A minibinder against a TfoX N-terminal domain protein

We began with a helical minibinder of 66 residues, whose third helix lay across strands and loops of the TfoX N-terminal domain-containing protein from Maritalea myrionectae. All the structures and binding effects here came from computation, and none was measured.

The target: MGKSTRVEIPDQQLAAFDHLVERFADIERKGKTSPYTSVNGHMFSLLGKDGVLGIRLSKADQATFRAQYESGDFIQHGAVMRDYVKVPDDLLLDITAMVPWFEKSHQHAQSLKPK

The starting binder: QNYEAIGEFFLRIAREAKTAKEAKAALSEFRKILREAGAKGDGATEIMEMIFAIEELEEKEEKAQQ

Predicted starting complex, target first:
Amino acid sequence: MGKSTRVEIPDQQLAAFDHLVERFADIERKGKTSPYTSVNGHMFSLLGKDGVLGIRLSKADQATFRAQYESGDFIQHGAVMRDYVKVPDDLLLDITAMVPWFEKSHQHAQSLKPK
Amino acid sequence: QNYEAIGEFFLRIAREAKTAKEAKAALSEFRKILREAGAKGDGATEIMEMIFAIEELEEKEEKAQQ
């Protein structure tokens, strides 16, 4: 009997995100359907159901990131996620290049007032 | 209108909720406010954080039934 099924996150993107988060002893991956990370009540990364990673960055790092990767907005549920950049798939799969950006995202979230 | 601040208000309600049903009601009310104001595209971060608060409550409720 046919039911509407959710789009599953592609295995490659999910494994890459898990591998990325595992590089950081103080970060726990959360979420069942859309994996995410947070610190002090601030979400700072989200692997959307479409397999696209978004990370939250400072305004300065957003500008640098977008210039380097020609990245667009990170869109979830039809709306632009404030302060997030869309991580290109080839960057997500390149852990050496991705780790410094994930670290900047984490540090930015740590600098925000806890909520 | 500062929909980020309004969203943070409902996010606090969702995070302090005792049940997933209560947290879902908070999200629904925030979405209704945005819809009635024609403010599509505002509050997306807070919506996602509320969704995750709901998922955490649902997980706790599922484990309590095991």

At the centre of helix 3, binder M48 rested against target L46, Q76, H77 and M81, while binder F52 covered target S34, Y36, M43 and L46. Around them, binder E49 paired with target K115, binder E55 hydrogen-bonded to target T33, and binder E4 and E46 formed salt bridges with target R82. Each round mutated the best binder so far, which we'll call the reference.

Round 1. K40E+F52N was predicted to be deleterious. Of the phenylalanine's four target partners, the smaller asparagine kept only Y36, and E40, in a binder loop, merely grazed target A79. Binder E49 also lost its hydrogen bond to the backbone of target M43, and binder I51 came off target H77.

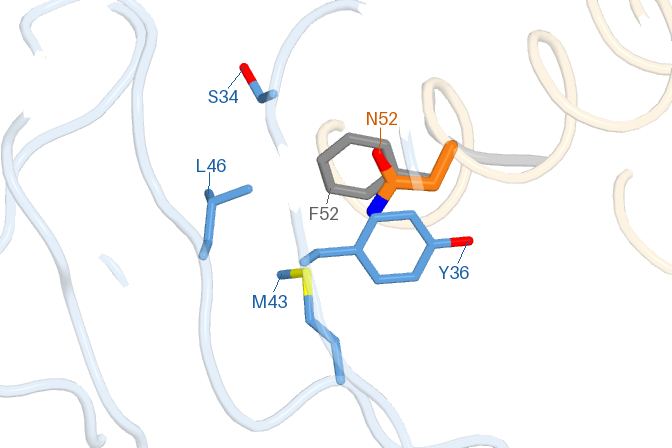
F52N near target S34, Y36, M43 and L46, with the old side chain gray, the new one orange and target residues blue. Throughout, dashed lines are the polar contacts of just the one model drawn; the discussion ignores those that don't recur across predictions.

Round 2. For T45L+F52N the prediction was neutral, so the reference stayed. Binder N52 again reached only target Y36, but on the same helix, leucine settled against target R82 and Y84, which threonine had only brushed. That added packing may have offset a loss at position 52.

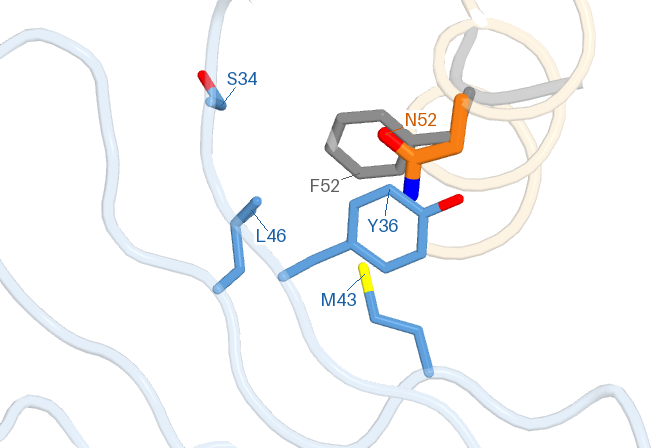
F52N with target S34, Y36, M43 and L46.

Round 3. E46L+F52D was predicted to be strongly deleterious. The binder could not be placed reliably, so we can reason only from the old contacts. Leucine could not keep the salt bridge to target R82, and aspartate would have brought a charge, costly to bury, toward target M43 and L46.

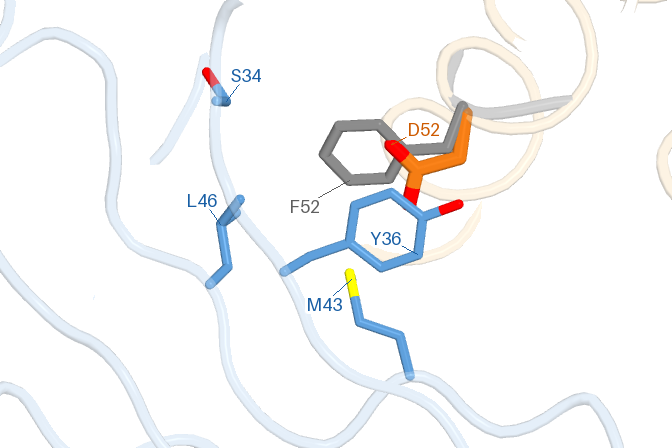
F52D laid onto the reference pose, beside target S34, Y36, M43 and L46.

Round 4. Next came G41A+E55P, computed to be strongly deleterious. No dependable pose emerged. Proline removed the side chain that bonded to target T33 and may have distorted helix 3. Alanine may also have strained the binder loop, where glycine had skimmed target A79 and V80.

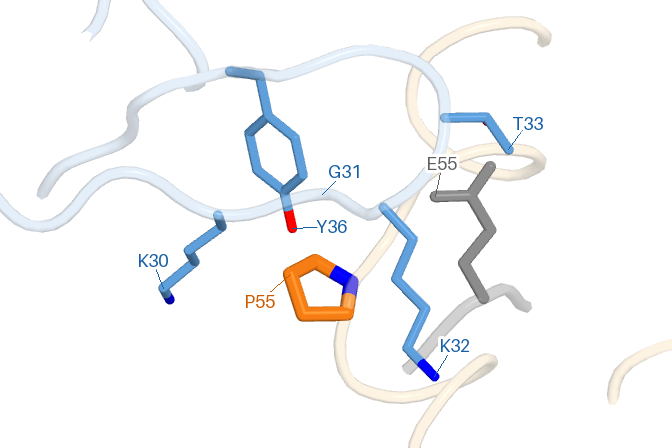
E55P laid onto the reference pose, near target K30, K32, T33 and Y36.

Round 5. The prediction for M48T+E55H was strongly deleterious. The binder's placement was uncertain. A short, branched threonine probably could not span target L46, H77 and M81 as methionine had, and histidine may have been a poor substitute for glutamate beside target T33.

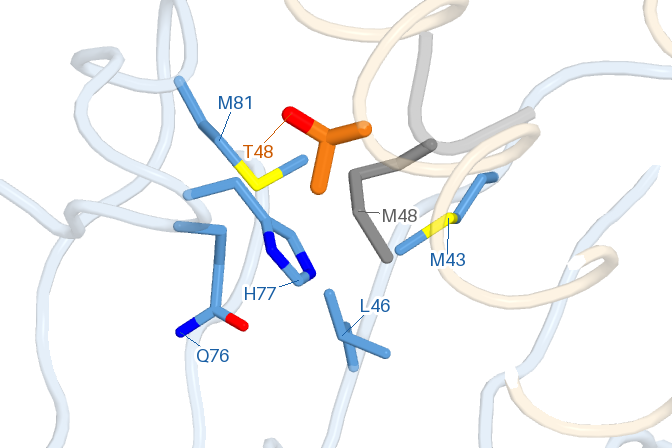
M48T among target M43, L46, Q76, H77 and M81.

Round 6. M48W+F52I was predicted to be deleterious. Tryptophan still packed broadly, trading target Q76 for M43, but isoleucine held only target Y36. As in round 1, binder E49 lost its backbone hydrogen bond and binder I51 its packing, which suggested that hydrophobic character alone did not ensure a fit.

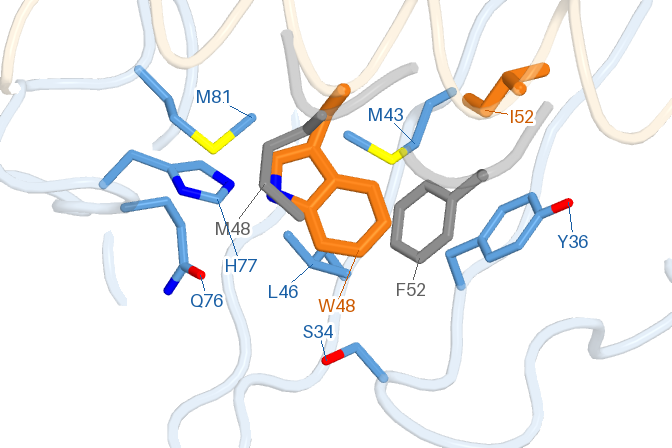
M48W+F52I with target Y36, M43, L46, H77 and M81.

Round 7. M48Q+F52N was predicted to be beneficial and became the reference. Glutamine, about as long as methionine, lay against target M43 and L46 and hydrogen-bonded to target H77. Binder I47 replaced I51 against that histidine, binder T45 met target M81, and binder E55 gained a bond to the backbone of target T33. Since N52 again touched only target Y36, glutamine seemed the likelier contributor, though it was never tested alone.

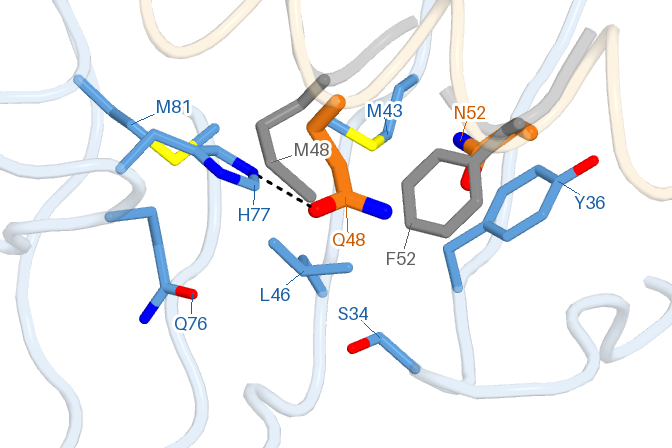
M48Q+F52N with target Y36, M43, L46, H77 and M81.

Round 8. A25E+N52D came out as strongly deleterious in the prediction. There was no trustworthy pose to inspect. Binder A25, on helix 2, had no lasting target contact, so the interface said little about it. Aspartate put a charge where asparagine had met target Y36, and both variants carrying D52 fared badly.

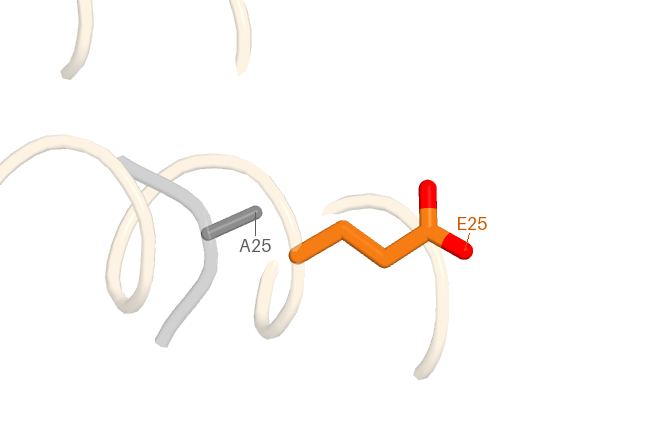
A25E laid onto the reference pose, with no target residue near enough to draw.

Round 9. I47Q+E55N was predicted to be strongly deleterious. The binder shifted, although its Q47 still leaned on target H77. Binder E55 had nestled against target K32 and T33 and bonded to both backbones, whereas asparagine kept only a hydrogen bond to T33. That loop may need glutamate's reach and charge.

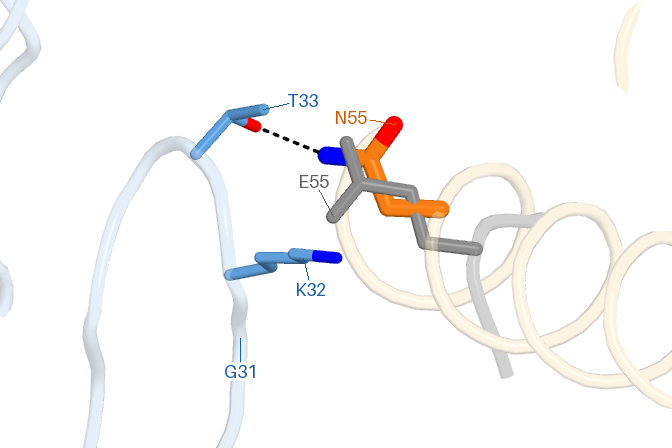
E55N beside target G31, K32 and T33.

Round 10. With T45L+E62R the predicted effect was beneficial, and both mutations passed into the reference. Leucine extended the packing from target M81 alone to M81, R82 and Y84, whose side chains all offer nonpolar surface. Binder position 62, late in helix 3, had no stable target contact before or after. This pointed to leucine, as round 2 had, without isolating it.

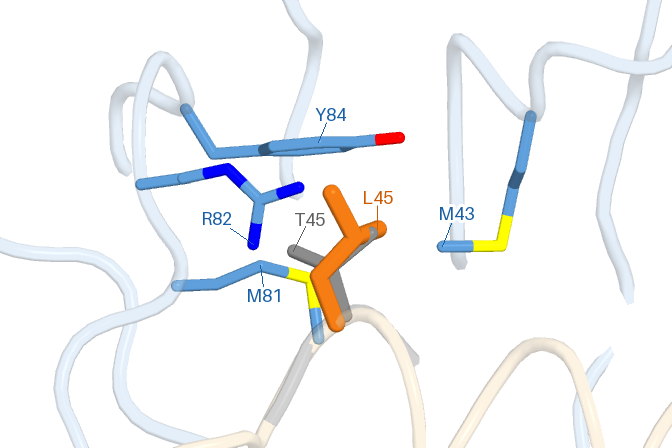
T45L among target M43, M81, R82 and Y84.

Round 11. On helix 1, E4Q+E8R was predicted to be strongly deleterious. Both glutamates had formed salt bridges with target R82. Now glutamine hardly reached it, and the new arginine sat near target K115, where like charges would repel. Packing was also lost between binder R15 and target G41, and between binder L45 and target R82.

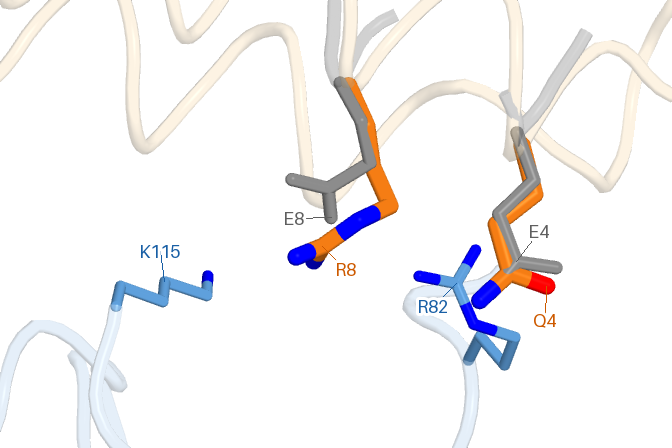
E4Q+E8R with target R82 and K115.

Round 12. A strongly deleterious effect was predicted for N2D+I51K. The binder sat differently, with D2, in its opening loop, just brushing target Y36. Binder I51 had only grazed target H77, and lysine found no consistent partner. Such slight contacts did not explain the result.

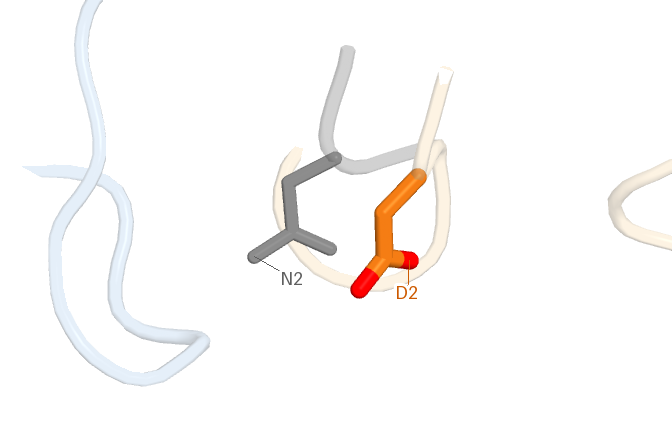
N2D with the old binder laid onto the new pose and no target residue near enough to draw.

Round 13. A44L+N52F was computed to be strongly deleterious. The pose was left unresolved. Binder A44, early in helix 3, had fitted against target A79 and M81, perhaps leaving no room for leucine. Phenylalanine had been tolerated in the starting binder, though it might have suited this reference less well.

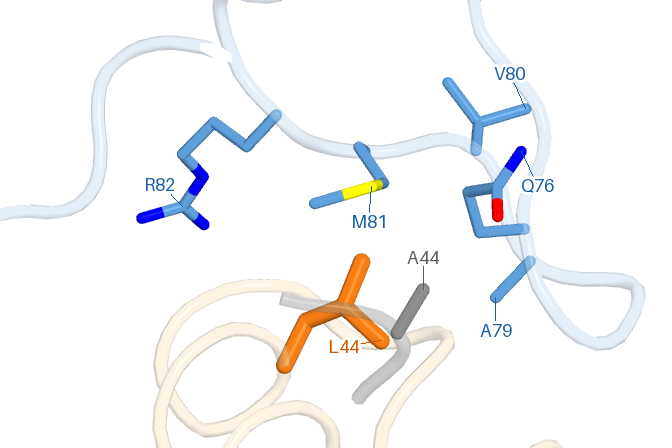
A44L near target Q76, A79, V80, M81 and R82.

Round 14. For L45W+N52A, the prediction was strongly deleterious. Tryptophan left leucine's patch to lie on target G41 and M43 and bond to target S38, while alanine scarcely reached target Y36. The binder moved, and although its E55 gained packing on target K32, its E4 parted from target R82 and its R15 lost the bond to target G41. Excess bulk at 45, too little at 52, or both may have been responsible.

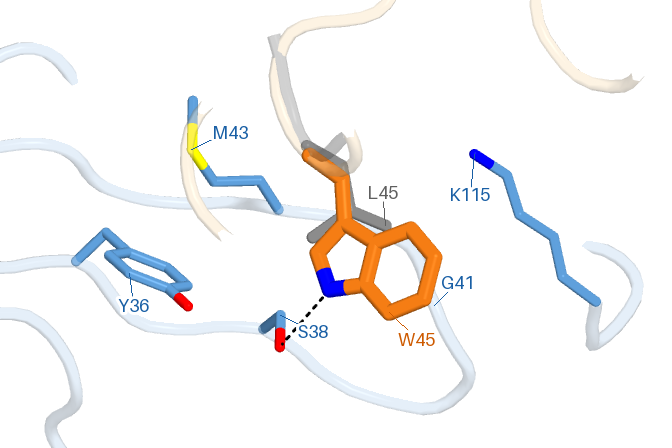
L45W with the old binder laid onto the new pose, near target S38, G41 and M43.

Round 15. A44Q+Q48G was predicted to be strongly deleterious. No convincing placement was found. Glycine had no side chain to offer target M43, L46 or H77, and it tends to destabilize helices. Glutamine at 44 may have crowded target A79 and M81.

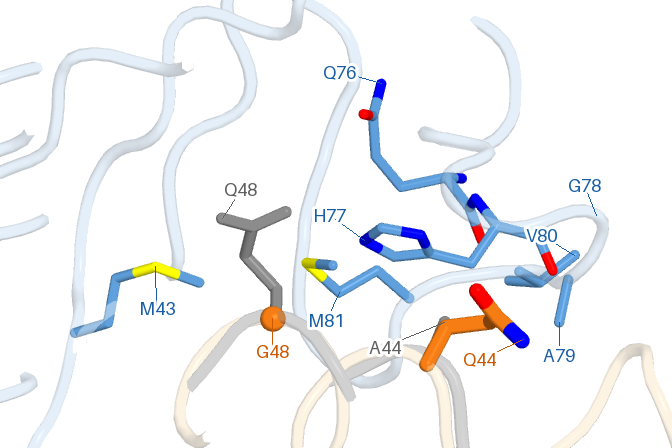
A44Q+Q48G laid onto the reference pose, with target M43, H77, A79 and M81.

Round 16. The computed effect of K40L+E49I was strongly deleterious. Binder loop position 40 stayed clear of the target. Isoleucine could supply neither glutamate's bond to the backbone of target M43 nor its salt bridge to target K115, and in a different pose it lay on target H77, A79 and M81. Those polar contacts had probably helped to position the helix.

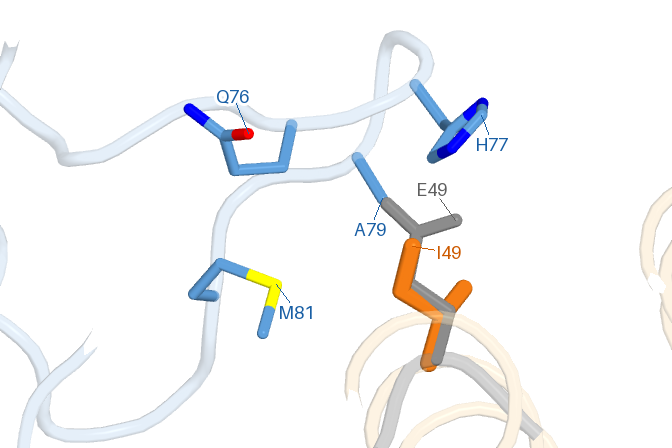
E49I with the old binder laid onto the new pose, beside target Q76, H77, A79 and M81.

The best design was therefore the reference from round 10, T45L+M48Q+F52N+E62R. Together these mutations were predicted to be strongly beneficial relative to the start, with a confidently modelled interface.

The final binder: QNYEAIGEFFLRIAREAKTAKEAKAALSEFRKILREAGAKGDGALEIQEMINAIEELEEKERKAQQ

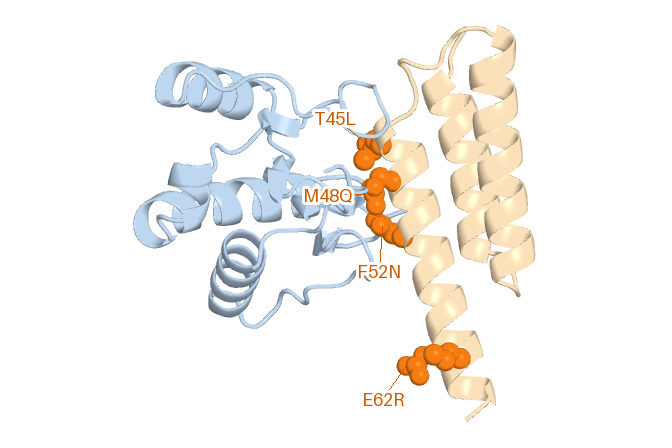
The whole final complex, with the target pale blue, the binder pale orange and the mutated side chains as orange spheres.

So what did this target want? Along binder helix 3, the predictions favored a small alanine at 44 against target A79 and M81, a leucine at 45 on target M81, R82 and Y84, and a glutamine at 48 that both packed and bonded to target H77. Alongside that glutamine, binder I47 met target H77 and binder N52 met target Y36. Around this centre they favored binder glutamates: at 4, 8 and 46 for target R82, at 49 for target M43 and K115, and at 55 for the target loop at K32 and T33.

They disfavored variants with larger residues at binder position 44, tryptophan at 45 or 48, short residues at 48, aspartate at 52, or replacements for those glutamates. Because the mutations always came in pairs, each single-position preference remained an inference.